# Substitutions in a minibinder against a plasmid killer protein

The target was a bacterial plasmid maintenance system killer protein.

Target sequence: MENIKLEYKTKKIQNQCQDLKNARKKFGARIAEKLLALVNVLEAAENLQDINSLQVYHVHQLDGNRKNELALDIDGRKSQYRLIIRPLNQSDTAGDDVIRYYRGIEIISIEEVSKHYE

Starting binder: MKNKEVRVLRRIVRRMKVRYSESDNPEEVKALVKILKALENDEVSDKDVKKLFSVIKDLIKKEQ

Structure prediction before any mutation:
Amino acid sequence: MENIKLEYKTKKIQNQCQDLKNARKKFGARIAEKLLALVNVLEAAENLQDINSLQVYHVHQLDGNRKNELALDIDGRKSQYRLIIRPLNQSDTAGDDVIRYYRGIEIISIEEVSKHYE
Amino acid sequence: MKNKEVRVLRRIVRRMKVRYSESDNPEEVKALVKILKALENDEVSDKDVKKLFSVIKDLIKKEQ
């Protein structure tokens, strides 16, 4: 059984997700620690449905032109911070079964750490 | 706690235990072992889950 394969859109986001000091400079200590914890949890999961079954992250699809991207809560629903990801193994189309759609996602690109109210 | 969430948490905790088993973090690794036993015995509570995420955060902080 294999884990989710993580890729990164840019070296900048990769450094933010892999280097606590870099993340702390950008987001402060609390968000940086939560971000790296989420990345570790992603690396331990088999597919995105594993993450979706963890209510703390509240996996959801973005609107409009970003419909192929998903958002994960970094520090709960009250926090402004979201981790934005994009599925890369597109063997399945989204249908009426979201659980089956997430179960098929095993390769993702981390796109950005978004602050909605900035 | 739902059975699917327990199975996912068990997998995550096992991987975290392996990842940090060689680190100098005996209290955190002990906590992972205890939480894993609770998950394996279907005795895990919501407080255990909050503890798990706290332990993961502490390990990341110490190992960076």
């Amino acid at each position: 059984m294999e884990n989710i394969k993580l890729e990164y859109k840019t070296k900048k986001i990769q450094n933010q997700c892999q280097d606590l000091k870099n993340a702390r400079k950008k987001f402060g200590a609390r968000i940086a620690e939560k971000l790296l914890a989420l990345v570790n949890v992603l690396e331990a999961a088999e597919n995105l449905q594993d993450i979706n079954s963890l209510q703390v992250y509240h996996v959801h699809q973005l609107d409009g032109n970003r419909k192929n991207e998903l958002a994960l809560d970094i520090d709960g629903r009250k926090s402004q911070y979201r981790l934005i990801i994009r599925p890369l193994n597109q063997s399945d189309t989204a249908g009426d079964d979201v659980i089956r759609y997430y179960r098929g996602i095993e390769i993702i690109s981390i796109e950005e750490v978004s602050k909605h109210y900035e | 706690m739902k059975n699917k969430e327990v199975r996912v948490l068990r997998r995550i905790v096992r991987r975290m235990k392996v990842r940090y088993s060689e680190s100098d973090n005996p209290e955190e690794v002990k906590a992972l072992v205890k939480i894993l036993k609770a998950l394996e015995n279907d005795e895990v509570s919501d407080k255990d889950v909050k503890k798990l995420f706290s332990v993961i955060k502490d390990l990341i902080k110490k190992e960076q």

Every structure and outcome here was a computed prediction, not a laboratory measurement.

1. We begin with R19D, in the binder's first helix, where the arginine hydrogen-bonded to target N40 and formed a salt bridge with target E43. On this prediction, R19D would make binding weaker. The variant could not be placed reliably, plausibly because a short acid cannot match arginine's reach and would repel E43.

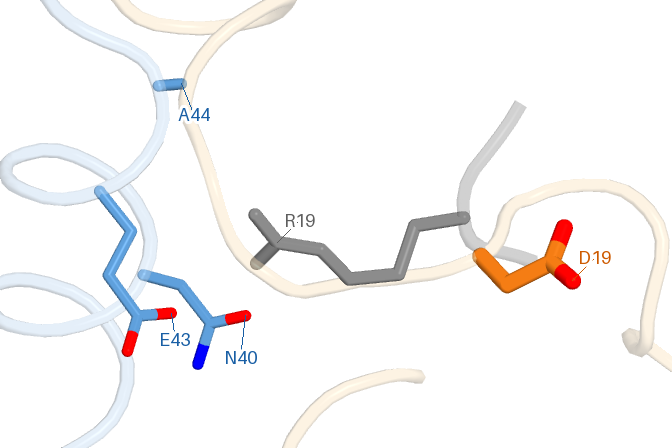
R19D laid onto the parent's pose, with the old side chain gray, the new one orange, and target N40, E43 and A44 blue. The close-ups each come from a single predicted structure, whose polar contacts are dashed; the text follows the consensus of the predictions, so the two can differ.

2. V8T+F53V+K61S changed both contacting helices. Binder V8 had rested against target D50 and L54, while in the third helix F53 met target Y57 and K61 paired with target E33. Following these substitutions, predicted binding was reduced. No dependable complex emerged, and losses of either nonpolar surface or charge pairing could have been responsible.

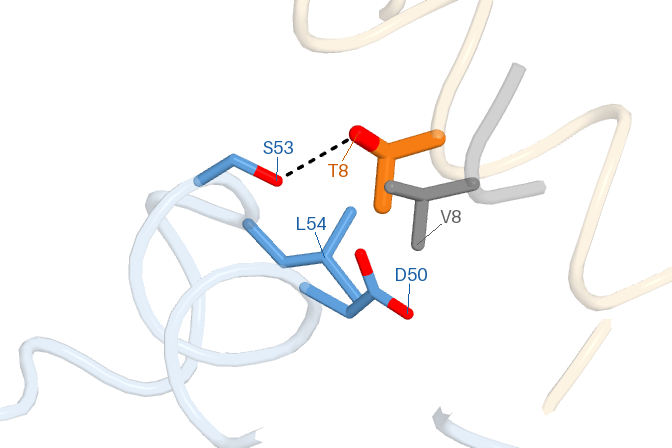
V8T beside target D50, S53 and L54.

3. V8D changed only that valine next to target D50 and L54. For this variant, the interface was predicted to bind far worse. Its geometry was uncertain, but aspartate probably spoiled a hydrophobic contact with L54 while bringing negative charge up to D50.

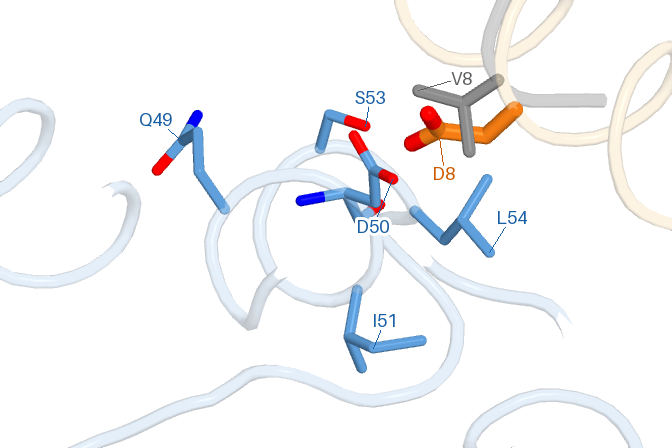
V8D laid onto the parent's pose, near target D50, S53 and L54.

4. I12M replaced a first-helix isoleucine that touched target A44. Relative to the parent sequence, it seemed to disfavor complex formation in the model. No clear binding mode was found. Methionine is also hydrophobic, so this site may prefer isoleucine's compact, branched shape to a longer, flexible chain.

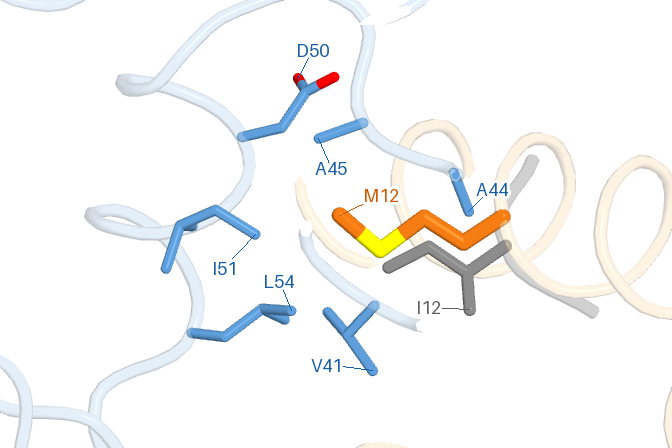
I12M among target V41, A44, A45 and L54.

5. Next came Y20P+I60V+K61E. Binder Y20 had grazed target N40, I60 had lain across target L36, A37 and N40, and K61 had paired with target E33. Following these substitutions, the modelled complex was far less stable, and its arrangement was unclear. Proline could have distorted the first helix and glutamate could have repelled E33, but neither was tested alone.

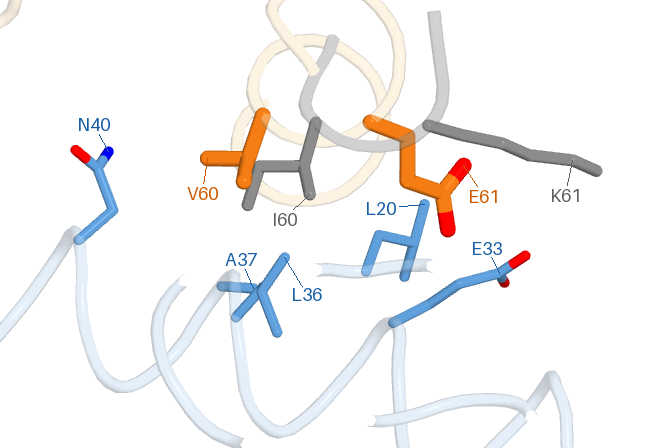
I60V and K61E with target E33, L36, A37 and N40.

6. V8I+I56F+Q64V altered the valine beside target D50 and L54, an isoleucine against target A37, and the terminal glutamine, which touched target L20 and L36 and hydrogen-bonded to L20's backbone. Predicted affinity was severely compromised. Without a trustworthy structure, crowding by the larger side chains and loss of that hydrogen bond remained only possibilities.

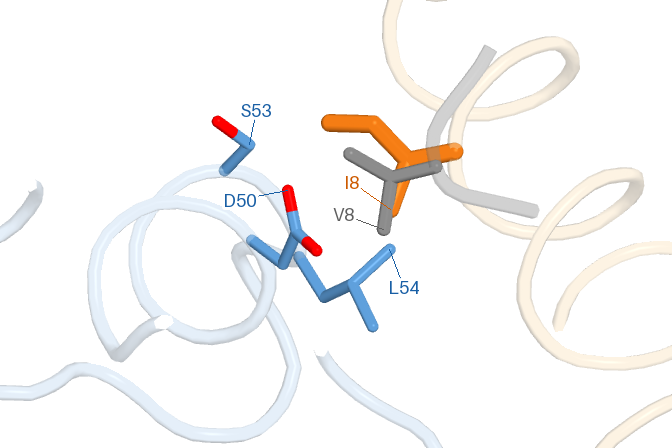
V8I near target D50, S53 and L54.

7. K57Q+E63A+Q64N reworked the binder's C-terminal end. K57 had leaned on target E33, E63 had no lasting partner, and Q64 had engaged target L20 and L36. On this prediction, the combination would make binding much stronger, and it became the parent sequence. Binder Q57 hydrogen-bonded to target K34 and touched target A37. N64 still met L20 and L36 without the backbone bond, while A63 stayed free. Elsewhere, binder R15 gained a hydrogen bond to the backbone of target E2, and binder M16 lost touch with target V41. Neutral glutamine may have suited the neighborhood of K34 better than lysine did, although its contribution was not isolated.

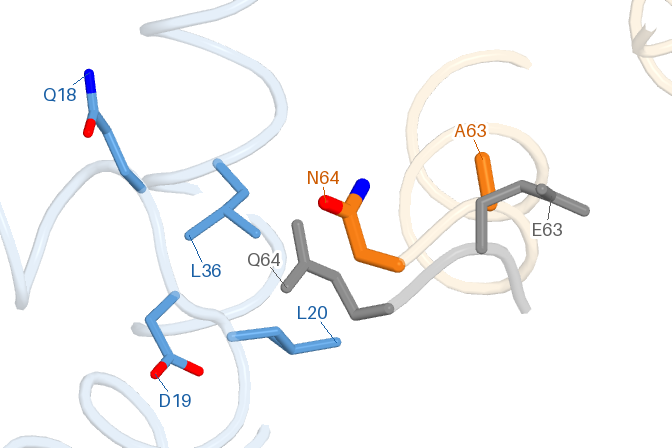
Q64N and E63A, with target Q18, D19, L20 and L36.

8. R11V+I12L+I60A followed. Binder R11 had formed salt bridges with target E46 and D50, I12 had nestled among target V41, A44 and A45, and I60 had covered target L36, A37 and N40. After these substitutions, computed binding was greatly reduced. The binder found no convincing position, perhaps through lost charge pairing combined with a poorer hydrophobic fit.

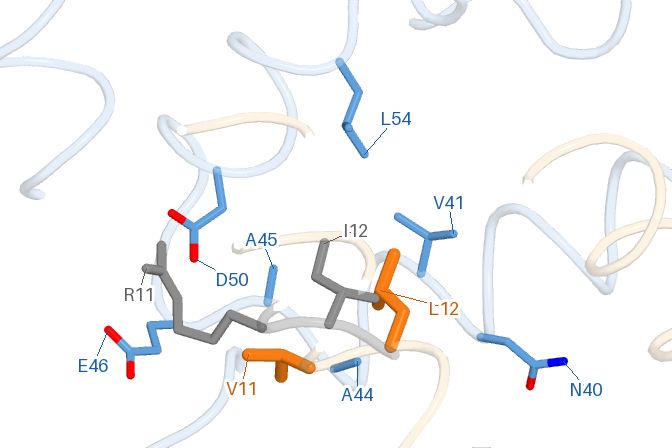
I12L and R11V facing target V41, A44, E46 and D50.

9. I12T+F53E+K61M changed the same I12, along with F53, now against target L54, V56 and Y57, and K61, beside target E33. This design's interface was expected to bind far worse. Its contacts could not be assigned, but making two hydrophobic anchors polar was a likely cause.

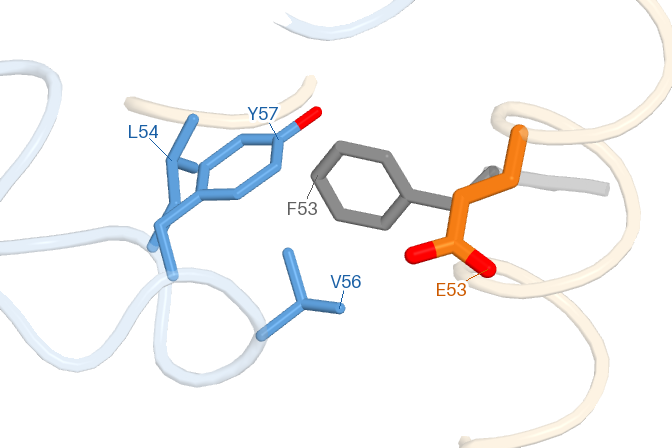
F53E laid onto the parent's pose, by target L54, V56 and Y57.

10. K62R exchanged a third-helix lysine that had no persistent contact with the target. Relative to the parent sequence, it seemed to leave predicted complex formation unaffected, and it was not kept. Arginine found no partner either, as might be expected when charge is conserved outside the interface.

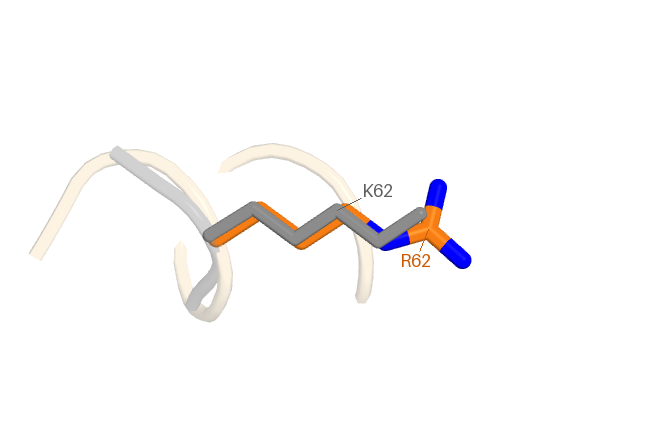
K62R, with no target residue close enough to draw.

11. F53T changed only the phenylalanine lying against target L54, V56 and Y57. Following F53T, the computed complex was much less stable, with no well-defined arrangement. Small, polar threonine presumably could not cover the hydrophobic patch that the ring had occupied.

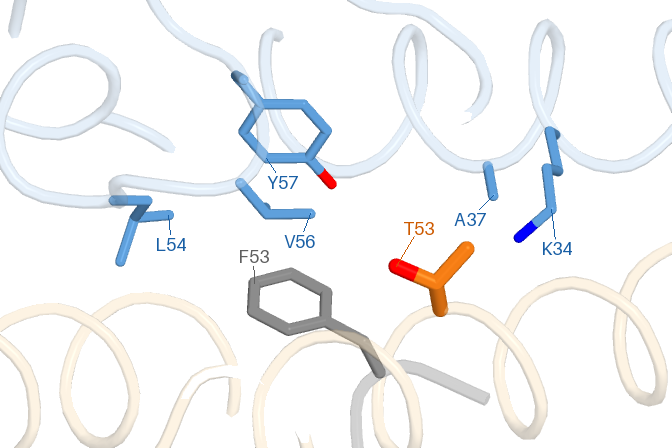
F53T with target L54, V56 and Y57.

12. E5I+R15Q+Q57M replaced three polar residues. Binder E5 had touched target L54 and hydrogen-bonded to the backbone of target Q55. R15 had bonded to the target backbone at E2 and A44 and paired with target E46, while Q57 had bonded to target K34. Expected affinity was badly compromised. No reliable placement remained, possibly because isoleucine and methionine could not supply the former hydrogen bonds, nor glutamine the salt bridge.

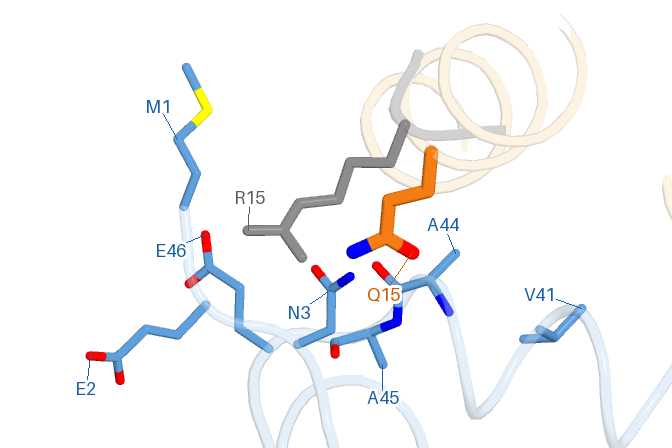
R15Q laid onto the parent's pose, near target E2, N3, A44 and E46.

13. S54D replaced a third-helix serine that made no regular contact with the target. On this prediction, S54D would make binding stronger, and it joined the parent sequence. The aspartate also lacked a target partner, so contacts did not explain the gain. It might have steadied the helix by pairing with the binder's own K50 or K51.

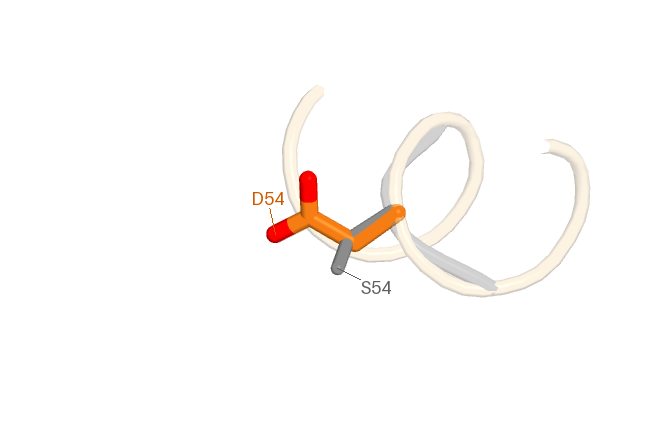
S54D, with no target residue within drawing distance.

14. In M16Q+Y20N+F53Y, binder M16 and Y20 had only brushed target A44 and N40, respectively, whereas F53 had sat on target L54, V56 and Y57. Following these substitutions, modelled binding was sharply reduced, and the binder's position was unresolved. Added polarity may have been costly, although the tyrosine's hydroxyl could not be singled out.

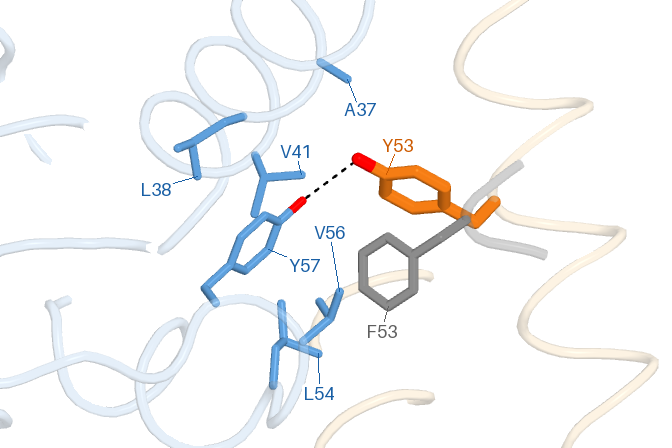
F53Y among target V41, L54, V56 and Y57.

15. R15K+M16F+I60V revisited three binder positions. R15 had engaged target E2, A44 and E46, M16 had skimmed A44, and I60 had met target L36, A37 and N40. For this variant, the interface was predicted to bind better, and it became the parent sequence. Binder K15 kept the backbone bond to A44 and bonded to target N3, giving up E2 and E46. F16 spread over target N40, V41 and A44, and V60 retained the isoleucine's partners. Among other shifts, binder L9 reached target L54, and target V41 gained binder I56 while losing I12. The ring plausibly filled space that methionine had left open, but the gain belonged to the whole set.

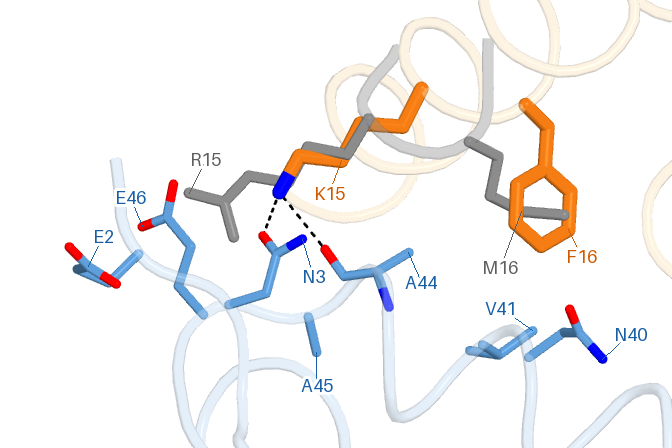
R15K and M16F with target N3, N40, V41, A44 and E46.

16. E28A+A31K+K61F changed two second-helix residues outside the interface, plus the lysine that paired with target E33 near the like-charged target R24. Relative to the parent sequence, it seemed to strongly disfavor the modelled complex. Binder F61 touched target L20 and E33, binder N64 lost L20, and A28 and K31 stayed out of contact. The missing salt bridge may have mattered, though effects on the binder's fold were also possible.

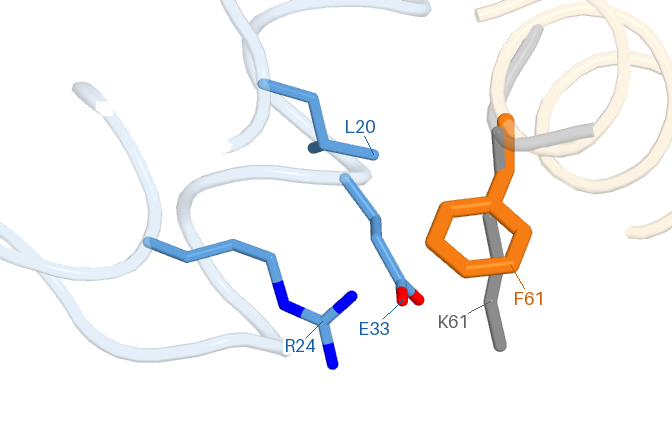
K61F near target L20, R24 and E33.

17. In K2I+E5R+F16I, binder K2 had been free, E5 had touched target S53 and L54 and bonded to the backbone of Q55, and F16 had covered target N40, V41 and A44. Following these substitutions, the predicted complex was far less stable. Binder R5 bonded instead to the backbone of target L54, I16 missed V41, and I2 remained free. Binder K15 and Q57 lost their hydrogen bonds to target A44 and K34, although R19 regained its salt bridge with target E43. Reduced hydrophobic coverage and disturbed hydrogen bonding probably outweighed the new contacts.

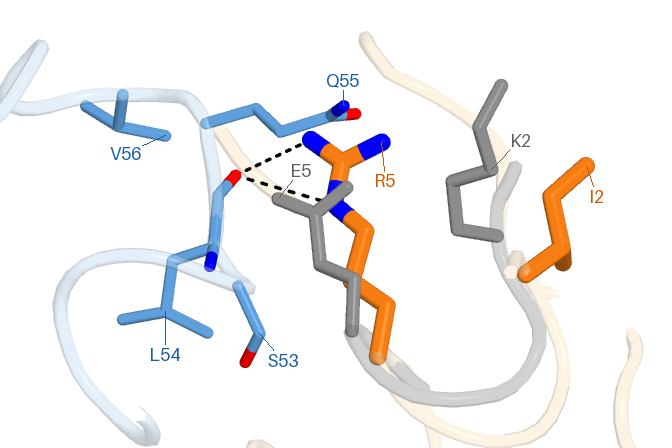
E5R and K2I, with target S53, L54, Q55 and V56.

Design 15 was the best overall and was predicted to bind far better than the start. It carried R15K+M16F+S54D+K57Q+I60V+E63A+Q64N.

Final binder: MKNKEVRVLRRIVRKFKVRYSESDNPEEVKALVKILKALENDEVSDKDVKKLFDVIQDLVKKAN

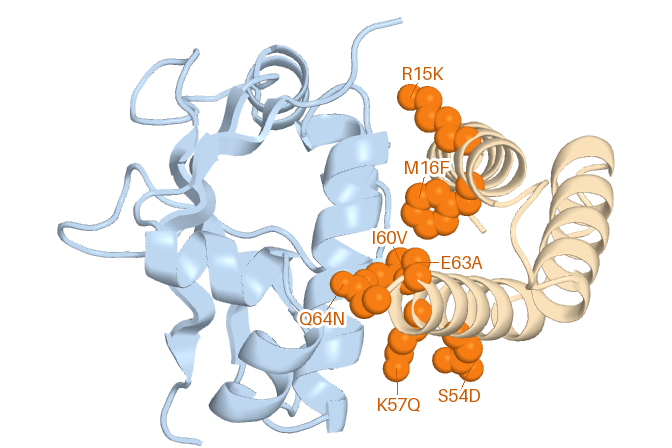
The final complex, with the target pale blue, the binder pale orange, and side chains differing from the start as orange spheres.

So what did this target want? The predictions favored a hydrophobic face across the binder's first and third helices: V8 and L9 against target L54, branched I12 against target A44, and I56 and V60 along the target helix from L36 to V41. They favored phenylalanine at binder position 53, over target V56 and Y57, and at 16, over target N40, V41 and A44, though position 16 was only changed in combinations.

Around that face, they favored positive binder residues: R11 for target E46 and D50, K15 for target N3 and the A44 backbone, R19 for target N40 near E43, and K61 for target E33. Neutral amides at binder positions 57 and 64 accompanied the largest gain, and D54 helped without steady contact. The clearest things to avoid were aspartate at binder position 8 or 19, methionine at 12 and a small polar residue at 53. Every design that replaced K61 also fared worse, though always alongside other substitutions.